A surface that mixes exposed hydrocarbon, charged side chains and the edge of a β-strand poses a problem of desolvation: a binder must cover the greasy parts while compensating the polar groups for the water they lose. Here that surface belonged to a bacterial oxidoreductase, and the binder was a nanobody.

Target sequence: MPDTLPLKDKIAFISGASRGIGAATAKALASKGAHAILSARTISGLEKTHDEIVAAGGAATIMPLDFKKEAHLDALGPTIFERFGQLDILIGNAASLGGLRPIGHTSPKVWEDTFKVNVHANYALIRTLDPLLRQSEAGRAVFISSQMAQFAEPFWGLYAATKTALNAMVLTYAAETVSPNLKANLFDPGTVNTKMLEEAYPGGYPDEQDLIDIKVVANKIVDCCLPDFVEHGKIIRAH

Starting nanobody: DVQLQASGGGSVQAGGSLRLSCVASQNISRFLDVGWYRQVPGSQRERVALIGVFLTDYAGSVEGRFTISRDNAKNSIYLQMNNLKPEDSAVYYCRAMDAGSYWGQGTQVTVSS

This is the structural model for those sequences.
């Protein structure tokens, strides 16, 4: 018989869990038996995700956090250890689009803030959570990347630069990981109908046939977190 | 599982103060997040204040006037409400969150002009 709760007793941390792919992934992880720690700055969105998980019979905890504040990120690992004693799954999903502008017209503050969220926060998550992930019998780190890291598309330069930096950082982290139990990967979700896509295309995304169902994306991310998952140091694609 | 009992509401003139208390039937230290919410009849319940691990958040309409606190030794959550306005009139509910969510029954606050 298939195991309907393959993530029972696992603790997962999801950044950007208040909406979009993060919320969908948190719900999918909880449906498989994980306890989802939901983190984002938007408390109302975290409460919505939490309540949906609980209504479905799952377990979740909200942990509101500003991903631009390094001191909060540095304390995250010790806090999770004190309260939960473990961490098995890290989903690095929080991201900002930073606006779509020519690189030469992007303000220094927007540039810095976007890098803080998309790159520095994920570095800090690795730094504070790596010790917990290494202690797990099946540690999983999945960072949400983008196809935009692979193409030179006008106006996407800031976002693409941050996702390219994220790719390099996570692939290097995976190459440095000698523990056979810890697997670290990037996940490219393709094009998903999210608030970020609406920000990028206010008039609507022109190729609706290319949109991938957010539940399909979330389930594929959860597959990367299963104890029998084997890939390590890859960019895994939804399509 | 956990029962929350809110108290301390009442009637006060604008500019006055009240202190709400919420007592839990069990050890409240298990909850990473505790908060106070309010509801006016016919409206959705709104968050007034929340204590999380890394931040304490207040609704913009109450910031600087209200202070949320918790006392794990007394299994209690508090809301100190200063400089009250008629717009603060509502039923106030405490909430405690862990793997699930638990609500108090509510206490009425009425602020007269």
């Amino acid at each position: 018989m298939p195991d309907t709760l393959p993530l029972k007793d696992k603790i997962a941390f999801i950044s950007g869990a208040s909406r979009g792919i993060g919320a969908a992934t948190a719900k999918a992880l909880a449906s498989k038996g994980a306890h989802a720690i939901l983190s984002a700055r938007t408390i109302s969105g975290l409460e919505k995700t939490h309540d949906e998980i609980v209504a479905a019979g799952g377990a979740a905890t909200i942990m509101p956090l500003d991903f631009k504040k390094e001191a909060h990120l540095d304390a995250l690992g010790p806090t999770i250890f004190e309260r939960f004693g473990q961490l098995d799954i890290l989903i690095g999903n929080a991201a900002s689009l930073g606006g779509l502008r020519p690189i030469g017209h992007t303000s220094p503050k927007v540039w810095e803030d976007t890098f803080k969220v998309n790159v520095h926060a994920n570095y800090a998550l690795i730094r504070t959570l790596d010790p917990l992930l290494r202690q797990s019998e099946a540690g999983r780190a999945v960072f949400i990347s983008s196809q935009m890291a692979q193409f030179a598309e006008p106006f996407w330069g800031l976002y693409a630069a941050t996702k390219t930096a994220l790719n390099a950082m996570v692939l290097t982290y995976a190459a440095e990981t000698v523990s056979p139990n810890l697997k670290a990967n990037l996940f490219d979700p393709g094009t998903v109908n999210t608030k970020m896509l609406e920000e990028a295309y206010p008039g609507g995304y022109p190729d609706e046939q290319d949109l991938i169902d957010i539940k399909v994306v979330a389930n594929k991310i959860v597959d990367c977190c299963l104890p029998d998952f084997v890939e390590h140091g890859k960019i895994i694609r939804a399509h | 599982d956990v029962q929350l009992q809110a108290s301390g509401g009442g009637s006060v003139q604008a500019g006055g103060s009240l202190r709400l208390s919420c007592v839990a039937s069990q050890n409240i230290s298990r909850f990473l997040d505790v908060g106070w919410y309010r509801q006016v009849p016919g409206s959705q319940r709104e968050r007034v204040a929340l204590i999380g691990v890394f931040l304490t958040d207040y609704a913009g309409s109450v910031e600087g006037r209200f202070t949320i606190s918790r006392d794990n030794a007394k299994n209690s959550i508090y809301l100190q409400m200063n400089n009250l306005k008629p717009e603060d009139s509502a039923v106030y509910y405490c909430r405690a969150m862990d793997a699930g969510s638990y609500w108090g029954q509510g206490t009425q606050v009425t602020v007269s002009s």

All structures and binding effects were computed, not measured, and may be mistaken. Numbering runs sequentially along each chain, without an antibody scheme, and mutations always refer to the binder. The starting sequence served as the initial working design.

The first candidate was p.Leu32Glu/p.Asp33Ile, in CDR1. Leu32 had rested against target Thr61, Arg83 and Phe84, and Asp33 against target Ile62. Prediction placed the pair far below the working design. Glu32 formed a salt bridge with target Arg83 but left Phe84, while Ile33 extended to target Pro64. The bridge may not have repaid the burial of a carboxylate, though either mutation could have been responsible.

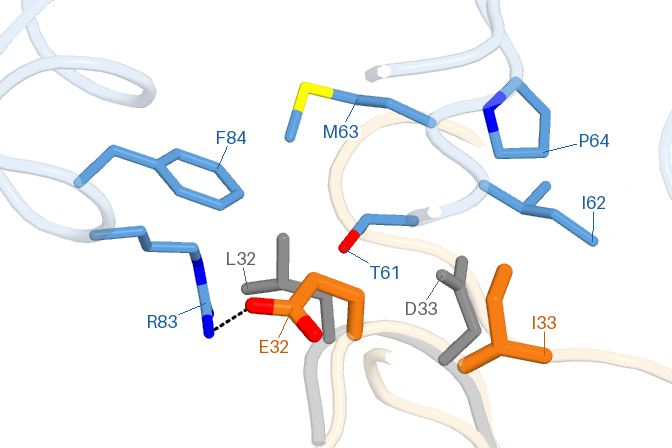
The p.Leu32Glu/p.Asp33Ile sites near target Thr61, Ile62, Pro64, Arg83 and Phe84, with old side chains gray, new ones orange and target residues blue. In every panel, a dashed line is a polar contact in that particular model; a bond that most other predictions lack is treated as absent in the text.

In p.Phe31Asp/p.Asp98Val, the outgoing CDR1 phenylalanine had grazed target Arg83, and the CDR3 aspartate had made a backbone hydrogen bond to target His50. The target was expected to be bound about as well as before. Asp31 sat near the like charge of target Glu82, and Val98 made only glancing contacts. New backbone hydrogen bonds from CDR3 to target Thr61 and Ile62 perhaps compensated.

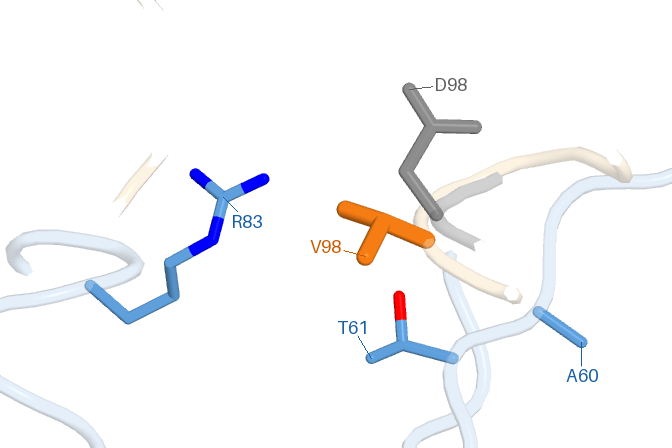
The p.Asp98Val site beside target Ala60, Thr61 and Arg83.

With p.Leu32Lys, the leucine lying against target Thr61, Arg83 and Phe84 was changed alone. The computed call was that binding fell sharply, and no reliable bound arrangement emerged. A cation probably suited neither the neighboring arginine nor the nonpolar surface around it.

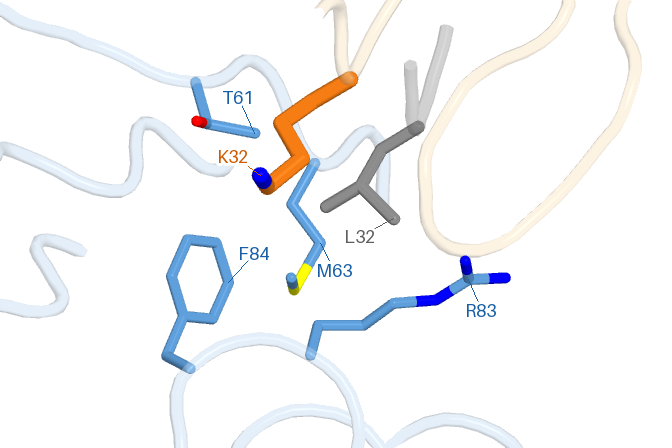
The p.Leu32Lys site with target Thr61, Met63, Arg83 and Phe84.

Candidate p.Ile28Phe/p.Val53Pro changed a CDR1 residue with no persistent target contact and a CDR2 residue touching target Thr79. As modeled, it appeared to enhance binding, and it became the working design. Phe28 still had no lasting partner and Pro53 kept Thr79, but binder Asp98 gained a salt bridge to target Arg83. An effect on loop shape was plausible, with neither mutation separately creditable.

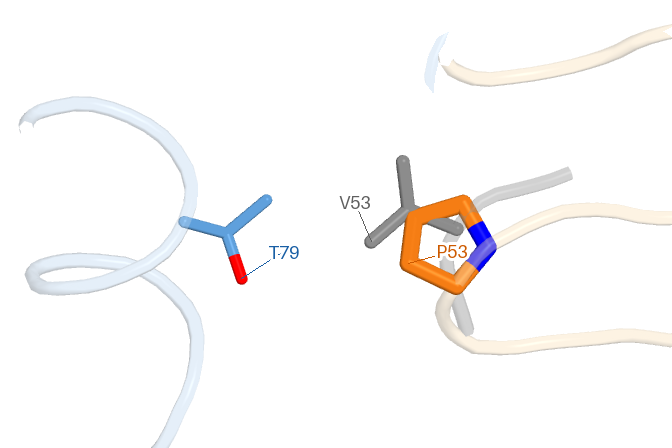
The p.Val53Pro site next to target Thr79.

Next came p.Asp33Ser, at a CDR1 position now contacting target Ile62 and Pro64. It was predicted to benefit binding and was carried forward. Ser33 stayed against Ile62 and hydrogen-bonded to its backbone. A small neutral hydroxyl likely satisfied this strand edge at a lower desolvation cost than a carboxylate.

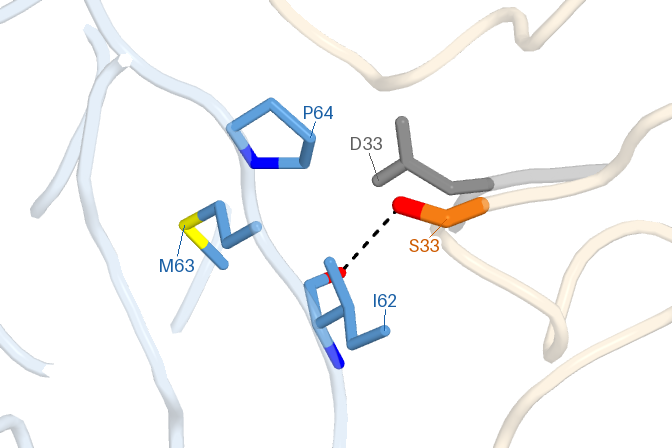
The p.Asp33Ser site alongside target Ile62, Met63 and Pro64.

The mutation p.Phe54Tyr added a hydroxyl to the CDR2 ring nestled among target Met63, Leu65, His72, Ala75, Leu76 and Thr79. The variant showed reduced binding in the model. Tyr54 retained most of those neighbors and hydrogen-bonded to target Thr79 and the Ala75 backbone, while binder Pro53 lost Thr79. This largely nonpolar pocket seemed to accommodate a polar group poorly, even with partners available.

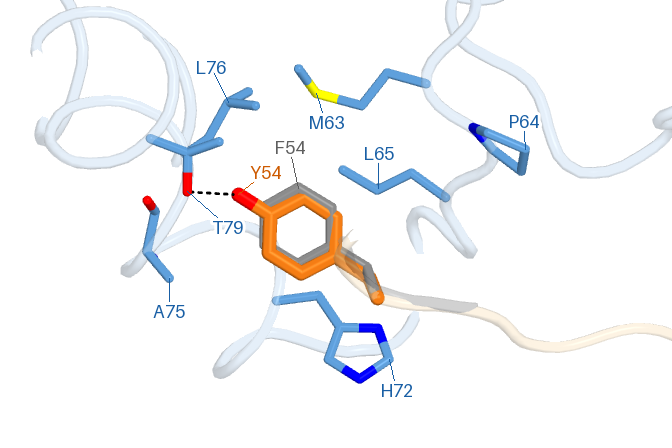
The p.Phe54Tyr site among target Met63, Leu65, His72, Ala75, Leu76 and Thr79.

In p.Arg30Gly, CDR1 gave up an arginine that made a backbone hydrogen bond to target Arg83 while sitting close to its like charge. The calculation put this candidate roughly level with the working design. Gly30 preserved the bond, suggesting that the side chain had offered little net benefit in this pose.

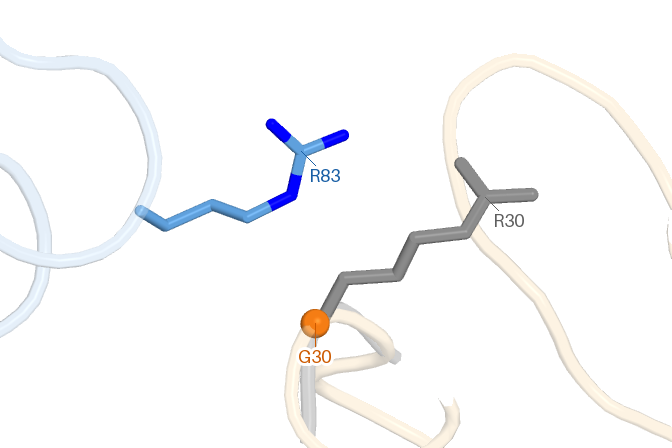
The p.Arg30Gly site beside target Arg83.

Candidate p.Leu55Phe/p.Arg95Asp altered a CDR2 leucine touching target Pro64 and Leu65, and a CDR3 arginine salt-bridged to target Glu47 and Asp51. Much weaker binding was expected to follow. Phe55 kept only Pro64, and Asp95 had no stable contact. Reversing the charge opposite an acidic helix was the likelier cause, although it was not tested alone.

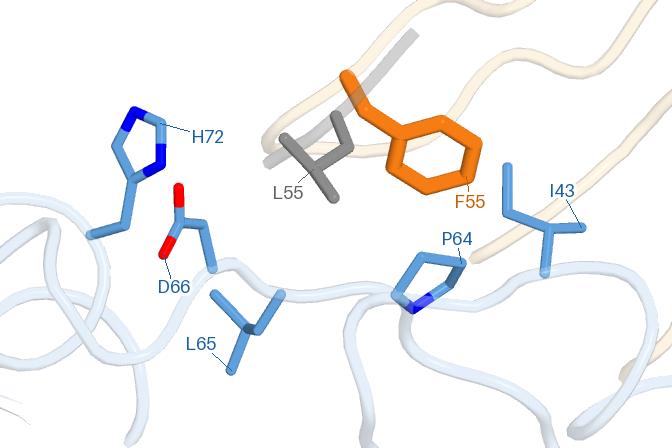
The p.Leu55Phe site with target Pro64, Leu65, Asp66 and His72.

The pair p.Ser33Asn/p.Leu55Gly replaced the serine bonded to the target Ile62 backbone and the leucine covering target Pro64 and Leu65. Predicted binding was essentially flat. Asn33 maintained the hydrogen bond, while Gly55 fell out of contact. The leucine thus looked dispensable, unless the asparagine masked its loss.

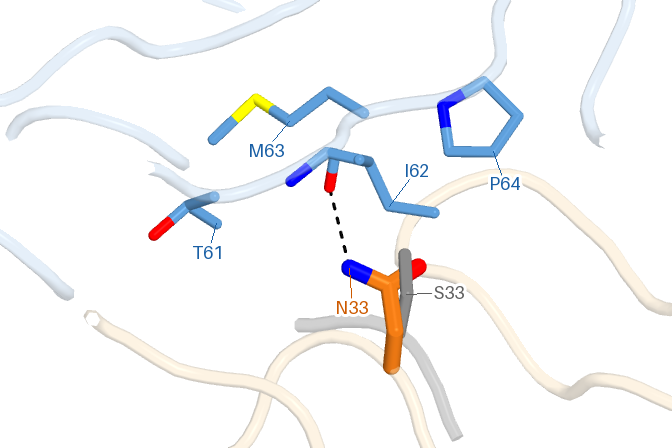
The p.Ser33Asn site near target Thr61, Ile62, Met63 and Pro64.

With p.Leu55Pro, the same leucine over target Pro64 and Leu65 became a rigid ring. In the model, this appeared to impair binding. Pro55 only brushed target His72, and binder Phe54 lost its contacts with target Ala75 and Thr79. Since glycine had been tolerated, albeit in a pair, backbone distortion that unseated Phe54 seemed a better explanation than the missing leucine.

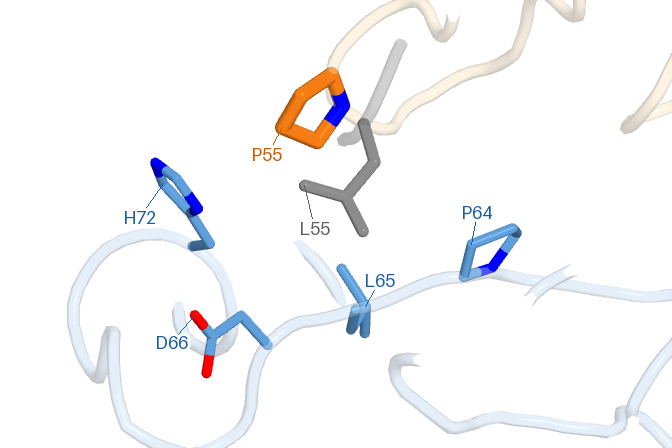
The p.Leu55Pro site with target Pro64, Leu65, Asp66 and His72.

In p.Leu32Arg/p.Ser101Lys, the CDR1 leucine had been contacting target Thr61 and Arg83, and the CDR3 serine had skimmed target His50. The combination was predicted to be highly detrimental, and the complex could not be placed with confidence. Repulsion from target Arg83 would fit the earlier lysine result at position 32, but Lys101 may have contributed.

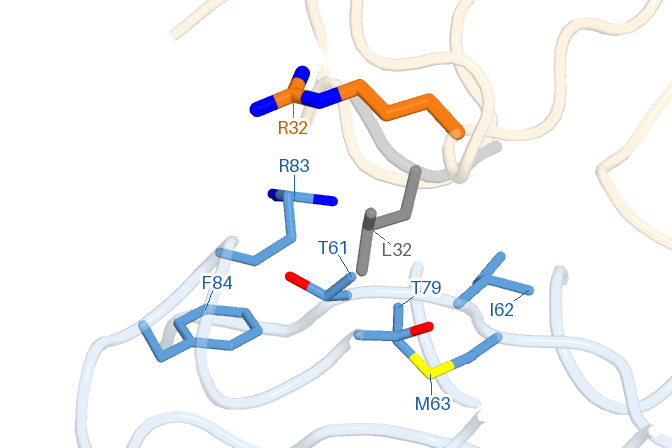
The p.Leu32Arg site near target Thr61, Thr79, Arg83 and Phe84.

Candidate p.Arg30Glu/p.Leu50Arg changed the CDR1 arginine whose backbone bonded to target Arg83 and the CDR2 leucine resting on target Ile43. It showed greatly reduced computed binding, with no dependable docking geometry. Because position 30 had tolerated glycine, a bulky charge against Ile43 was the stronger suspect, though the glutamate was not cleared.

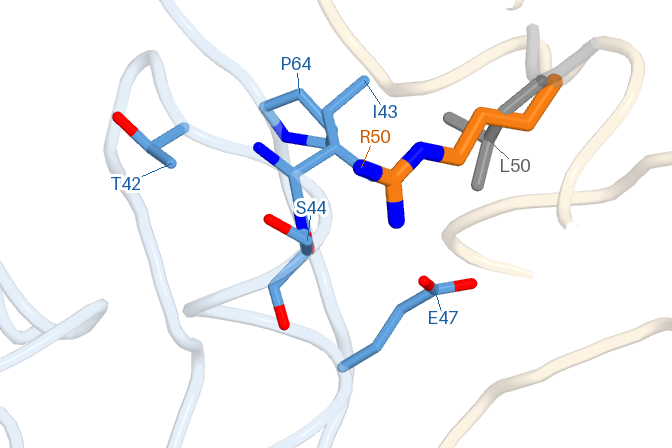
The p.Leu50Arg variant overlaid on the working design's pose, near target Thr42, Ile43, Glu47 and Pro64.

The mutations p.Phe54Asn/p.Ala99Gly removed the ring from the pocket around target Leu65 and Leu76 and trimmed a CDR3 alanine joined backbone to backbone with target Ala60. The prediction ranked them far beneath the working design. Gly99 retained its bond, whereas Asn54 reached only target Leu65 and His72. An underfilled, more polar pocket probably explained much of the loss.

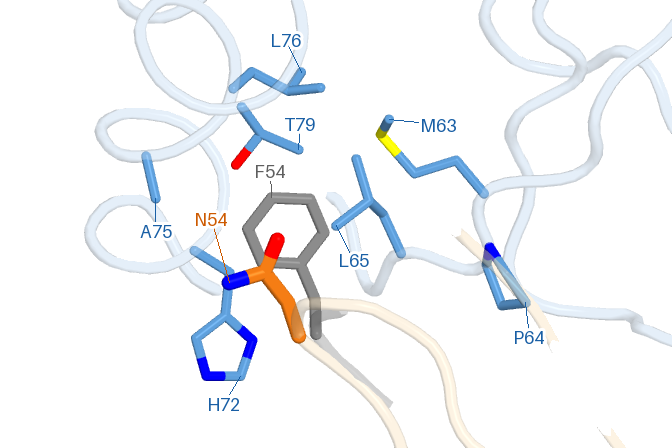
The p.Phe54Asn site among target Met63, Leu65, His72, Ala75, Leu76 and Thr79.

In CDR3, p.Met97Ser shortened a side chain lying against target Ile62. The target was expected to be bound less well afterward. Ser97 made only a faint contact with target His50, and the backbone hydrogen bond from binder Gly100 to that histidine disappeared. Methionine's nonpolar reach likely both covered Ile62 and steadied the loop.

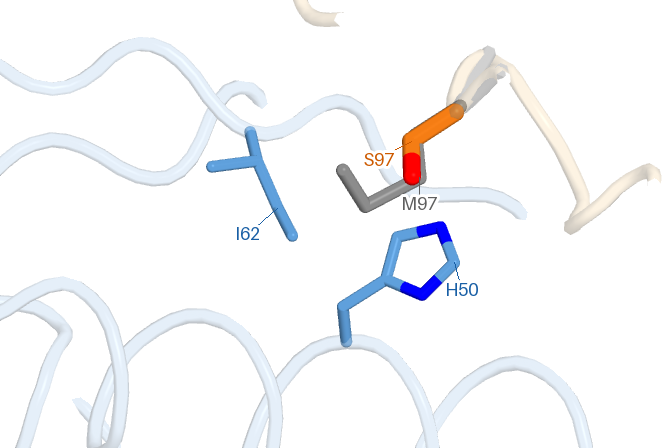
The p.Met97Ser site with target His50 and Ile62.

Candidate p.Ser29Phe/p.Gly52Ala enlarged a residue in CDR1 and another in CDR2, neither in sustained contact with the target. The modeled call was that binding rose, and the pair entered the working design. Ala52 met target Pro64, while Phe29 remained unengaged. CDR1 contacts shifted: Phe28 reached target Arg83, Arg30 traded its backbone bond for a salt bridge to target Glu82, Phe31 touched target Thr79, and Leu32 let go of target Thr61 and Arg83. The added methyl, the resettled loop or both could have supplied the gain.

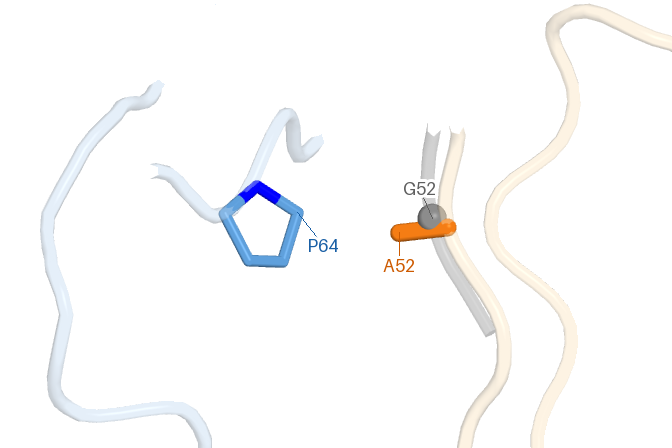
The p.Gly52Ala site next to target Pro64.

With p.Phe28Ile/p.Asp57His, the CDR1 ring against target Arg83 reverted to isoleucine, and a CDR2 aspartate touching target Ile43 became histidine. Modeling suggested that this impaired binding. His57 kept Ile43, but Ile28 made no lasting contact, and binder Phe31 and Leu55 lost target Thr79 and Leu65, respectively. The ring may have supported the new CDR1 arrangement, though the two effects were not separated.

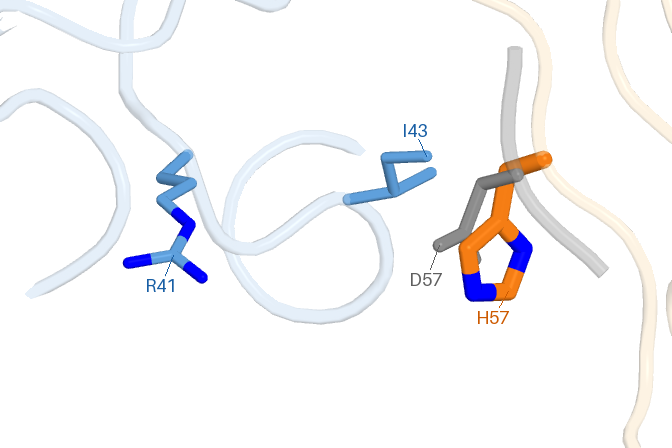
The p.Asp57His site beside target Arg41 and Ile43.

The best design overall was p.Ile28Phe/p.Ser29Phe/p.Asp33Ser/p.Gly52Ala/p.Val53Pro. It was predicted to bind far better than the starting nanobody, with a confidently modeled interface.

Final nanobody: DVQLQASGGGSVQAGGSLRLSCVASQNFFRFLSVGWYRQVPGSQRERVALIAPFLTDYAGSVEGRFTISRDNAKNSIYLQMNNLKPEDSAVYYCRAMDAGSYWGQGTQVTVSS

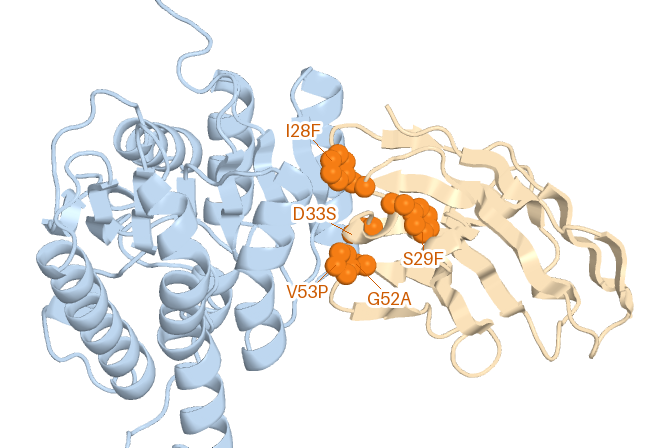
The whole final complex, with the target pale blue, the binder pale orange and side chains that differ from the start as orange spheres.

For this target, the predictions favored phenylalanine at binder position 54, filling the pocket lined by target Met63, Leu65 and Leu76. At target Ile62, they favored a neutral hydrogen-bonding side chain at binder position 33 and a long nonpolar one at 97, with the CDR3 backbone pairing along the strand. Less directly, they supported keeping binder Arg95 opposite target Glu47 and Asp51, and binder Leu50 on target Ile43. Binder Tyr37 and Arg47 also engaged that glutamate but were never varied. Phenylalanines at 28 and 29, alanine at 52 and proline at 53 were favored only as members of pairs.

The predictions argued against polar replacements at binder position 54, proline at 55, a short polar residue at 97 and charge at 32, even though Leu32 ended without a steady target contact. An added hydrogen bond or salt bridge did not by itself signal better predicted binding, particularly where it came at the expense of nonpolar contact.